Student: What kind of surface does the binder cover on this target?

Tutor: It covers a short helix and nearby loops of a DUF2703 domain-containing protein from Chloroflexota, where phenylalanines sit among acidic side chains. The binder, an 87-residue minibinder, meets this patch mainly with two helices. Everything said here about binding, structures and outcomes alike, is computed rather than measured.

Student: The target sequence is: MEKIQFLFIEECPSTEQTWNDLLDCLNILGITIQPERIAIQDDFEAEFHCFQGSPSIKVDGVDLWKRDQAEFHMGYRSYTTPDGLSDRPTQEMLTDQLKLHL

The starting binder is: SEELRRQIADYEAEMLDLLAEYREERGKIRAPFKRMMEAAGATPGTGLGDRIIAPKNFPENPLSAAGIPKLRKIKAAKAVVEAELAQ

This is the structural model for those sequences.
């Protein structure tokens, strides 16, 4: 694991909670890599970063919940959680995905 | 092979150059685009004006619409080399 990127849209209501959950997960796991914040501003940047919707987390250039997509756009994504559909991953989901990259 | 990895790196450099060019051109039009987004967002005094707009309905940026095909062409060429490297 060499690079962590947090991709978001500034108006996204889930941004700060997901960011804080990510930081907490990294701290709990003893991961010292500083995640980069990447604000996606338009469809060109969404295409450049292979952005799957706000919020997203990439490790070593790969989205933690990668879907096969041919096109990328500004937009928000849904996460399937144990409690149903959510606008962000749970902290437990983040921790579980980050562990796969240790 | 070393040659395939070099080709991938060259495509990645080309993508970074395109991003830098795009950002420079976007900077020249940023204030007009921001005003257009605000005008499309909400009208004061309506129920929609004080709610978060549905996240998937961002207005298109003409500059990004012109740039995306160029970017996809590079991504497609890179993907072919990546598939060859994986074999």
């Amino acid at each position: 694991m060499e690079k962590i990127q947090f991709l978001f849209i500034e108006e996204c209501p889930s941004t700060e909670q997901t960011w804080n959950d990510l930081l907490d997960c990294l701290n709990i796991l003893g991961i010292t890599i500083q995640p980069e914040r990447i604000a996606i501003q338009d469809d060109f940047e969404a295409e450049f970063h292979c952005f799957q919707g706000s919020p997203s987390i990439k490790v070593d250039g790969v989205d933690l919940w990668k879907r096969d997509q041919a096109e990328f756009h500004m937009g928000y994504r849904s996460y399937t959680t144990p409690d149903g559909l959510s606008d962000r991953p749970t902290q437990e989901m983040l921790t579980d995905q980050l562990k796969l990259h240790l | 092979s070393e040659e395939l990895r070099r080709q991938i790196a060259d495509y990645e450099a080309e993508m970074l150059d395109l991003l830098a060019e795009y950002r420079e051109e976007r900077g020249k039009i940023r204030a007009p685009f921001k005003r257009m987004m605000e005008a499309a967002g909400a009208t004061p005094g309506t129920g929609l004006g004080d709610r978060i707009i549905a996240p998937k309905n961002f207005p298109e940026n003409p500059l990004s619409a012109a740039g995306i095909p160029k970017l996809r062409k590079i991504k497609a060429a890179k993907a072919v080399v990546e598939a060859e490297l994986a074999q």

What happens when binder Met15, in the first helix, changes to Gln?

Tutor: The variant scores about level with the start, which remains the running best. Met15 rests against target Phe48, whereas glutamine only grazes it. The binder shifts and its Arg26 leaves target Gln41, so neither contact seems decisive.

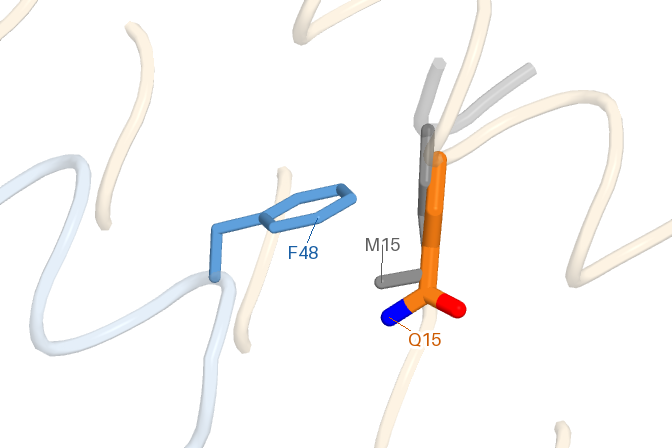
Met15 to Gln beside target Phe48, with the old side chain gray, the new one orange and the target's residues blue. The close-ups each come from a single predicted structure, whose polar contacts are dashed; only those that persist from model to model count as bonds in the text.

Student: And its neighbor, Leu16 to Glu?

Tutor: That is computed to be neutral and is not kept. Both side chains merely brush target Phe48, suggesting a peripheral position. The pose shifts, bringing binder Pro55 against target Gln41 without evident benefit.

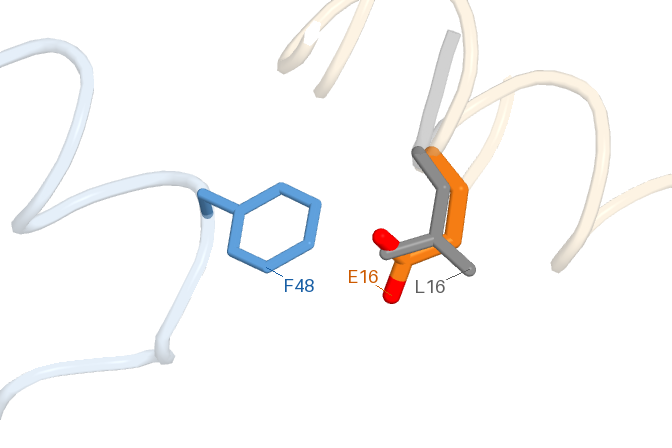
Leu16 to Glu, with target Phe48.

Student: In the binder's second helix, what about Arg72 to Leu?

Tutor: It scores below the running best. Arginine lies against target Glu47 and Glu71 and forms a salt bridge with Glu47. Leucine still touches Glu47, but has no charge to pair with it and misses Glu71. As the pose shifts, binder Ile68 also loses Glu47.

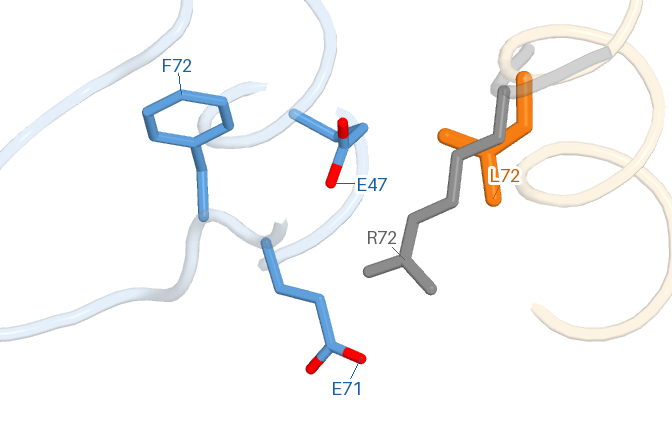
Arg72 to Leu, with target Glu47, Glu71 and Phe72.

Student: How does Arg72 to Ile fare?

Tutor: It is also computed to be unfavorable. Isoleucine keeps only the contact with target Glu47, without the salt bridge, while binder Pro55 meets target Gln41 in a shifted pose. A hydrocarbon side chain seems a poor match for this acidic spot.

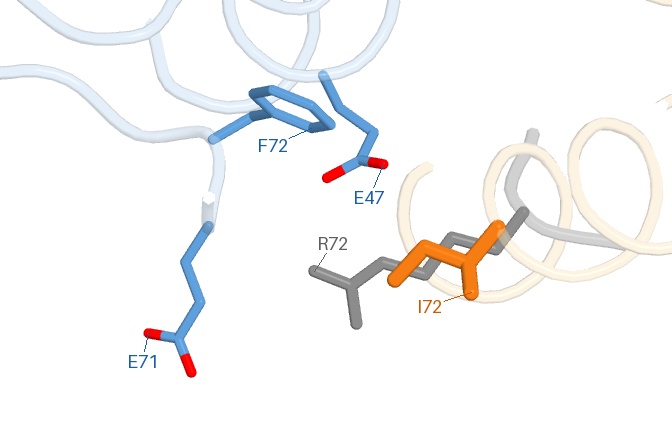
Arg72 to Ile, with target Glu47, Glu71 and Phe72.

Student: What about binder Leu71 to Tyr, in the same helix?

Tutor: That scores far below the running best. Leucine nestles against target Phe44, Glu47 and Phe48. Tyrosine keeps those partners and adds a hydrogen bond to the Phe48 backbone, but the binder moves. Its Met15 loses Phe48, and its Lys75 loses both a salt bridge and a backbone hydrogen bond to Glu47. New contacts with target Glu11, Pro13 and Met74 do not compensate. The ring is probably too bulky for the original fit.

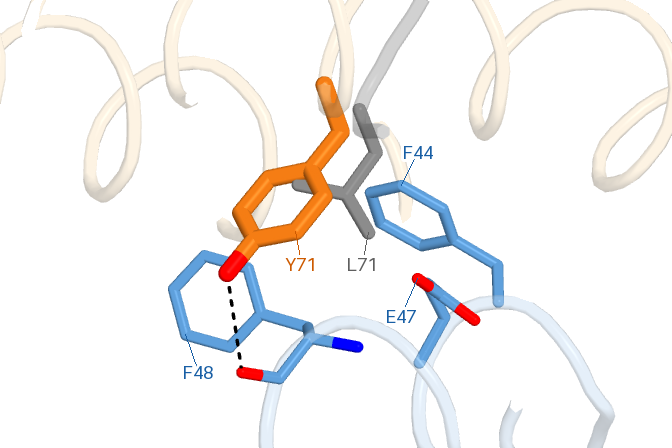
Leu71 to Tyr, with target Phe44, Glu47 and Phe48.

Student: And Ser64 to Gln, earlier in that helix?

Tutor: This variant scores above the start and becomes the running best. Serine simply touches target Phe44. With a shift in pose, glutamine hydrogen-bonds to the backbone of target Asp43 and Phe44. Its longer side chain plausibly carries a polar group to places serine cannot reach.

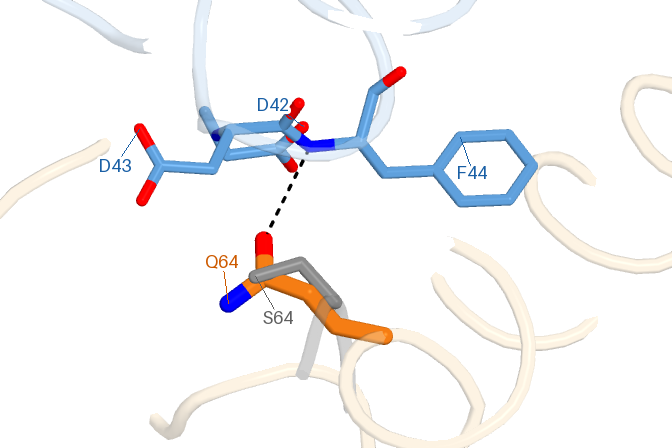
Ser64 to Gln, with target Asp42, Asp43 and Phe44.

Student: With Gln64 in place, what does Tyr22 to Phe do in the first helix?

Tutor: The substitution is computed to be unfavorable. The ring still lies against target Asp42 and Phe44, but the hydrogen bond to Asp42 disappears. Since the two side chains differ only by a hydroxyl, that bond is the likely reason to prefer tyrosine.

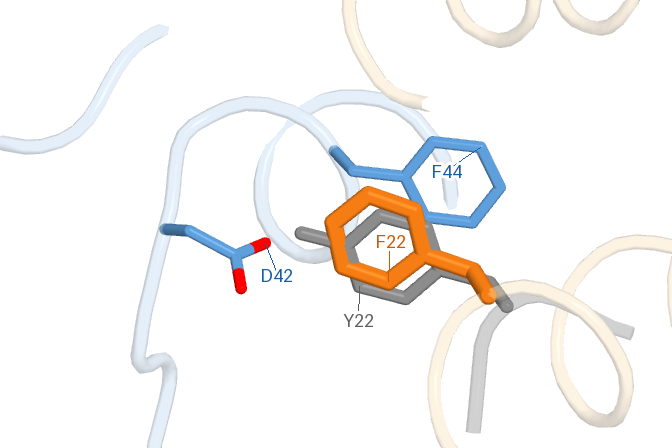
Tyr22 to Phe, with target Asp42 and Phe44.

Student: What comes of binder Leu71 to Gln?

Tutor: It scores far below the running best. The prediction cannot place this variant reliably, so its contacts are unknown. Leucine sits against target Phe44, Glu47 and Phe48, and a polar amide presumably suits those rings poorly. Together with tyrosine, this suggests that both size and hydrophobicity matter here.

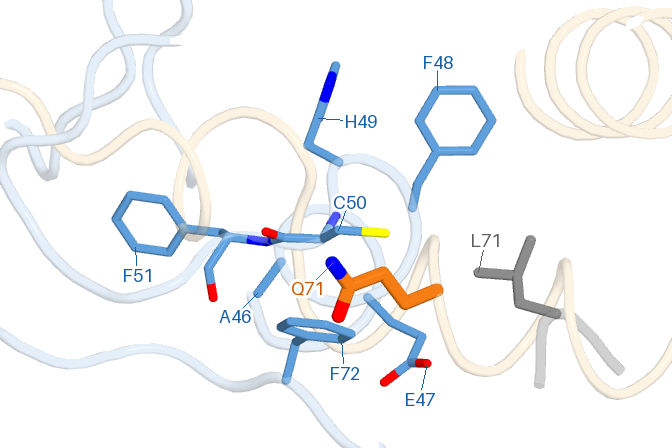
Leu71 to Gln, with the variant laid onto the earlier design's pose near target Glu47, Phe48 and their neighbors.

Student: What about Arg30 to Ser, in the first helix?

Tutor: That is computed to be strongly unfavorable. Arginine hydrogen-bonds to target Gln41, while the short serine makes no lasting contact. The pose shifts, with binder Gln64 settling against target Asp43 and binder Ile68 leaving target Glu47. Arginine's reach may help hold the binder's orientation.

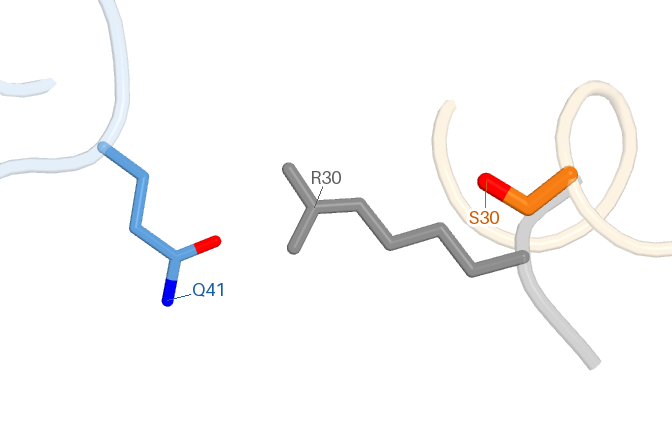
Arg30 to Ser, with target Gln41.

Student: How about binder Arg72 to Asn?

Tutor: The variant scores far below the running best. In that design, arginine forms salt bridges with both target Glu47 and Glu71. Asparagine only touches Glu47, so polarity alone apparently cannot replace a long, positively charged side chain.

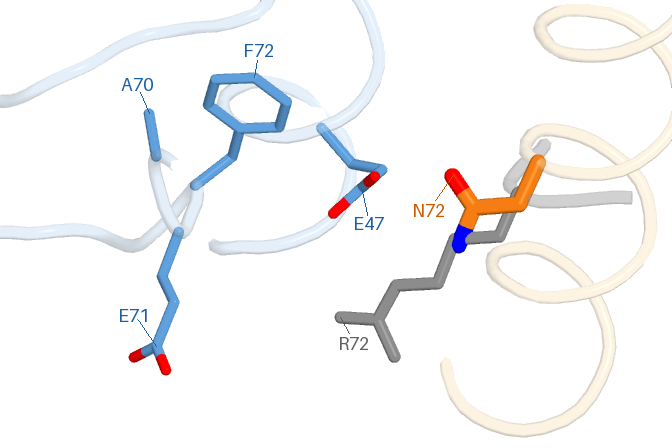
Arg72 to Asn, with target Glu47, Ala70, Glu71 and Phe72.

Student: And Ile68 to Val, in the second helix?

Tutor: It is computed to be unfavorable. Isoleucine spans target Asp43, Phe44 and Glu47. Valine, one carbon smaller, keeps the latter two but no longer reaches Asp43, which may account for the drop.

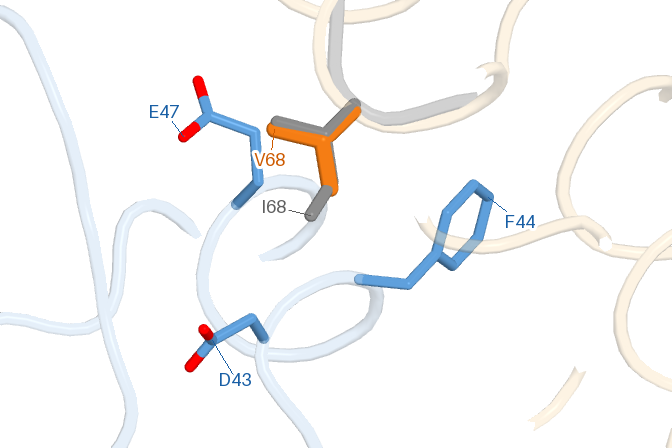
Ile68 to Val, with target Asp43, Phe44 and Glu47.

Student: Next door, what does Gly67 to Ala do?

Tutor: It scores above the running best and is carried forward along with Gln64. Glycine hardly reaches target Phe44, whereas alanine's methyl group sits against the ring. Alanine also generally favors a helix more than glycine does. Either effect could help, even though binder Ile68 loses contact with target Glu47.

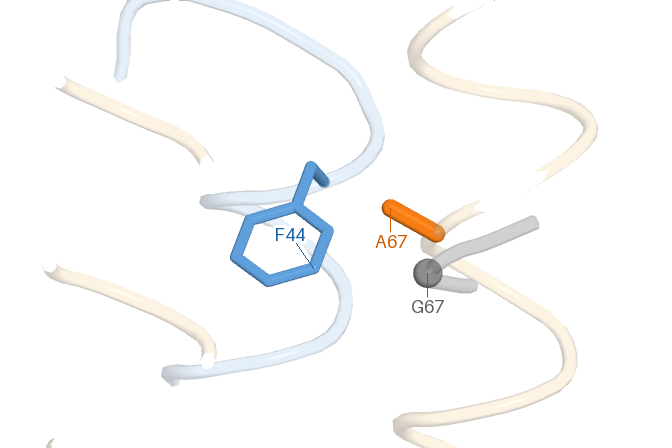
Gly67 to Ala, with target Phe44.

Student: What if that position changes again, Ala67 to Tyr?

Tutor: The two score about the same, so alanine stays. Tyrosine also rests on target Phe44 and gains no other partner. There seems to be room for a ring, but a methyl group appears sufficient.

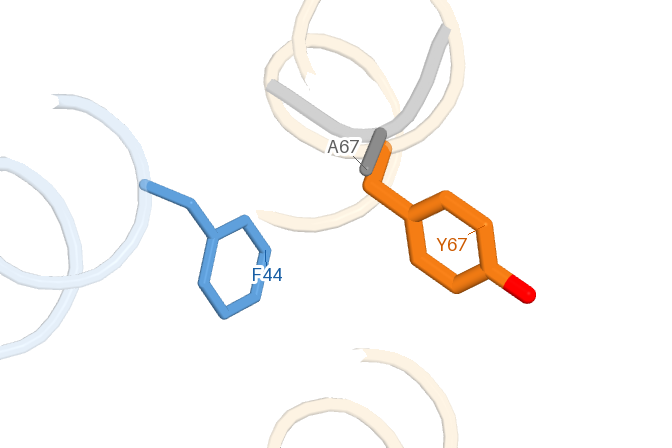
Ala67 to Tyr, with target Phe44.

Student: What about Met36 to Ile, in the first helix?

Tutor: It is computed to be neutral, and methionine is retained. Neither side chain has a persistent contact with the target, which fits the lack of effect.

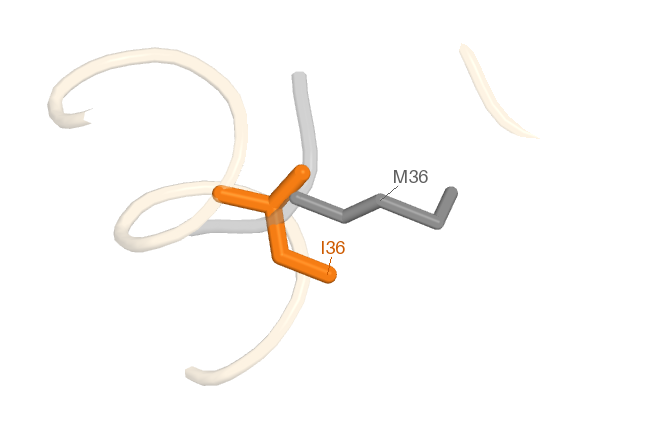
Met36 to Ile, with no target residue close enough to be drawn.

Student: How does Gln64 to Leu turn out?

Tutor: Leucine scores below glutamine. In the current running best, Gln64 lies against target Asp42 rather than making its earlier backbone hydrogen bonds. Leucine finds no steady partner, and binder Arg26 loses target Gln41. Binder Glu60 also moves away from the like-charged target Asp42, but any relief from that is apparently too small to compensate.

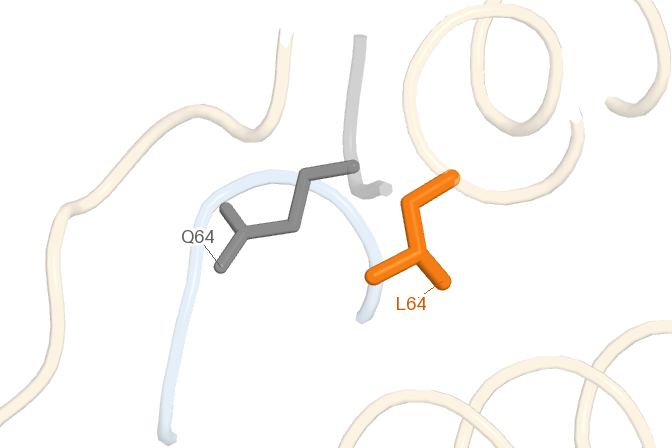
Gln64 to Leu, with the old binder laid onto the new pose and no target residue close enough to be drawn.

Student: And Ile68 to Tyr?

Tutor: That scores level with the running best and is not adopted. Isoleucine here touches target Asp43 and Phe44. Tyrosine hydrogen-bonds to the backbone of both and lies against target Phe44 and Glu47, while binder Arg26 gains a hydrogen bond to target Gln41. However, binder Leu19 loses Phe44, and binder Arg72 loses its contact and salt bridge with target Glu71. The gains and losses seem to cancel.

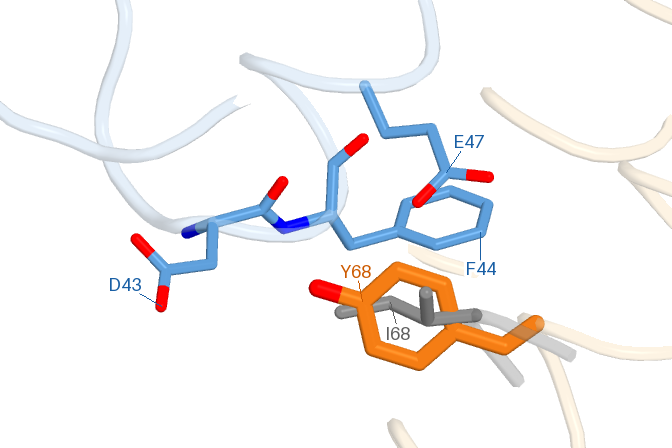
Ile68 to Tyr, with target Asp43, Phe44 and Glu47.

Student: Back in the first helix, what about Leu16 to Tyr?

Tutor: The computed result is essentially unchanged, so leucine stays. Tyrosine makes fuller contact with target Phe48, which leucine only skims. The contacts do not explain why this brings no gain.

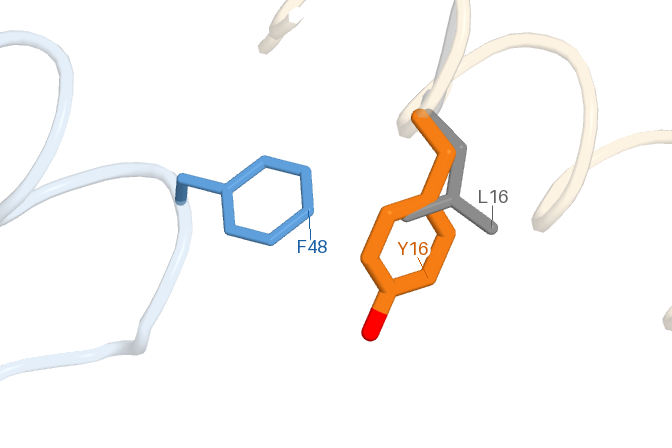
Leu16 to Tyr, with target Phe48.

Student: What happens with binder Arg72 to Gln?

Tutor: It is computed to be unfavorable. Glutamine touches target Glu47 but loses target Glu71 and the salt bridges, and separating binder Glu60 from target Asp42 does not rescue it. Every uncharged replacement for this arginine scores lower, pointing to charge, although the contacts do not say why asparagine costs most.

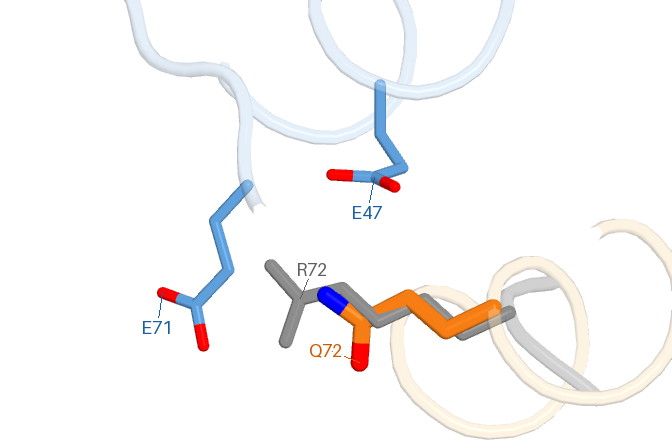
Arg72 to Gln, with target Glu47 and Glu71.

Student: And Gln64 to Trp?

Tutor: This variant scores below the running best. Tryptophan leans on target Asp43 instead of Asp42, and binder Glu60 again moves clear of Asp42. As with leucine, a largely nonpolar side chain probably suits this acidic edge less well than glutamine.

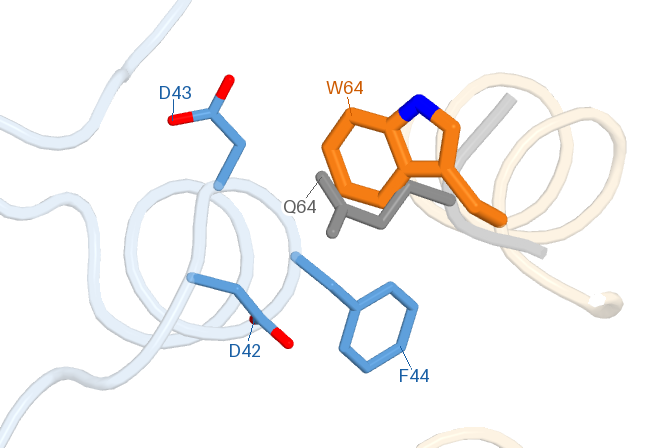
Gln64 to Trp, with target Asp42, Asp43 and Phe44.

Student: Which design is best overall?

Tutor: The one carrying Ser64 to Gln and Gly67 to Ala. It scores far above the start, and its interface is predicted with confidence. Its sequence is: SEELRRQIADYEAEMLDLLAEYREERGKIRAPFKRMMEAAGATPGTGLGDRIIAPKNFPENPLQAAAIPKLRKIKAAKAVVEAELAQ

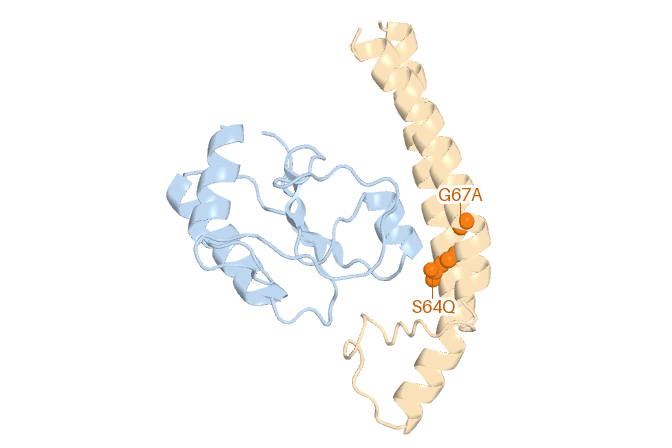
The whole final complex, with the target pale blue, the binder pale orange, and the changed side chains, Gln64 and Ala67, as orange spheres.

Student: So what does this target want from a binder?

Tutor: The predictions favor a snug hydrophobic cover over target Phe44 and Phe48. Binder Leu71 touches both and is strongly preferred over tyrosine or glutamine. Binder Leu18 and Leu19 add to that cover, though neither is varied here. At binder position 67, alanine improves on glycine, and tyrosine adds nothing further. At position 68, isoleucine or tyrosine serves, while valine falls short.

Around that center, the predictions favor polar side chains that reach their partners. Binder Arg72 supplies positive charge to target Glu47 and Glu71, binder Arg30 hydrogen-bonds to target Gln41, and binder Tyr22 offers its hydroxyl to target Asp42, beside which binder Gln64 also sits. The binder's Arg23, Arg26 and Lys75 form further salt bridges, though no variant isolates their worth.

The changes to avoid are removing the charge at binder position 72, the reach at 30 or the hydroxyl at 22, putting a bulky or polar group at 71, and placing a large hydrophobic side chain at 64. The substitutions at 15, 16 and 36 make little computed difference. An added contact is no guarantee of tighter predicted binding, especially when it displaces others.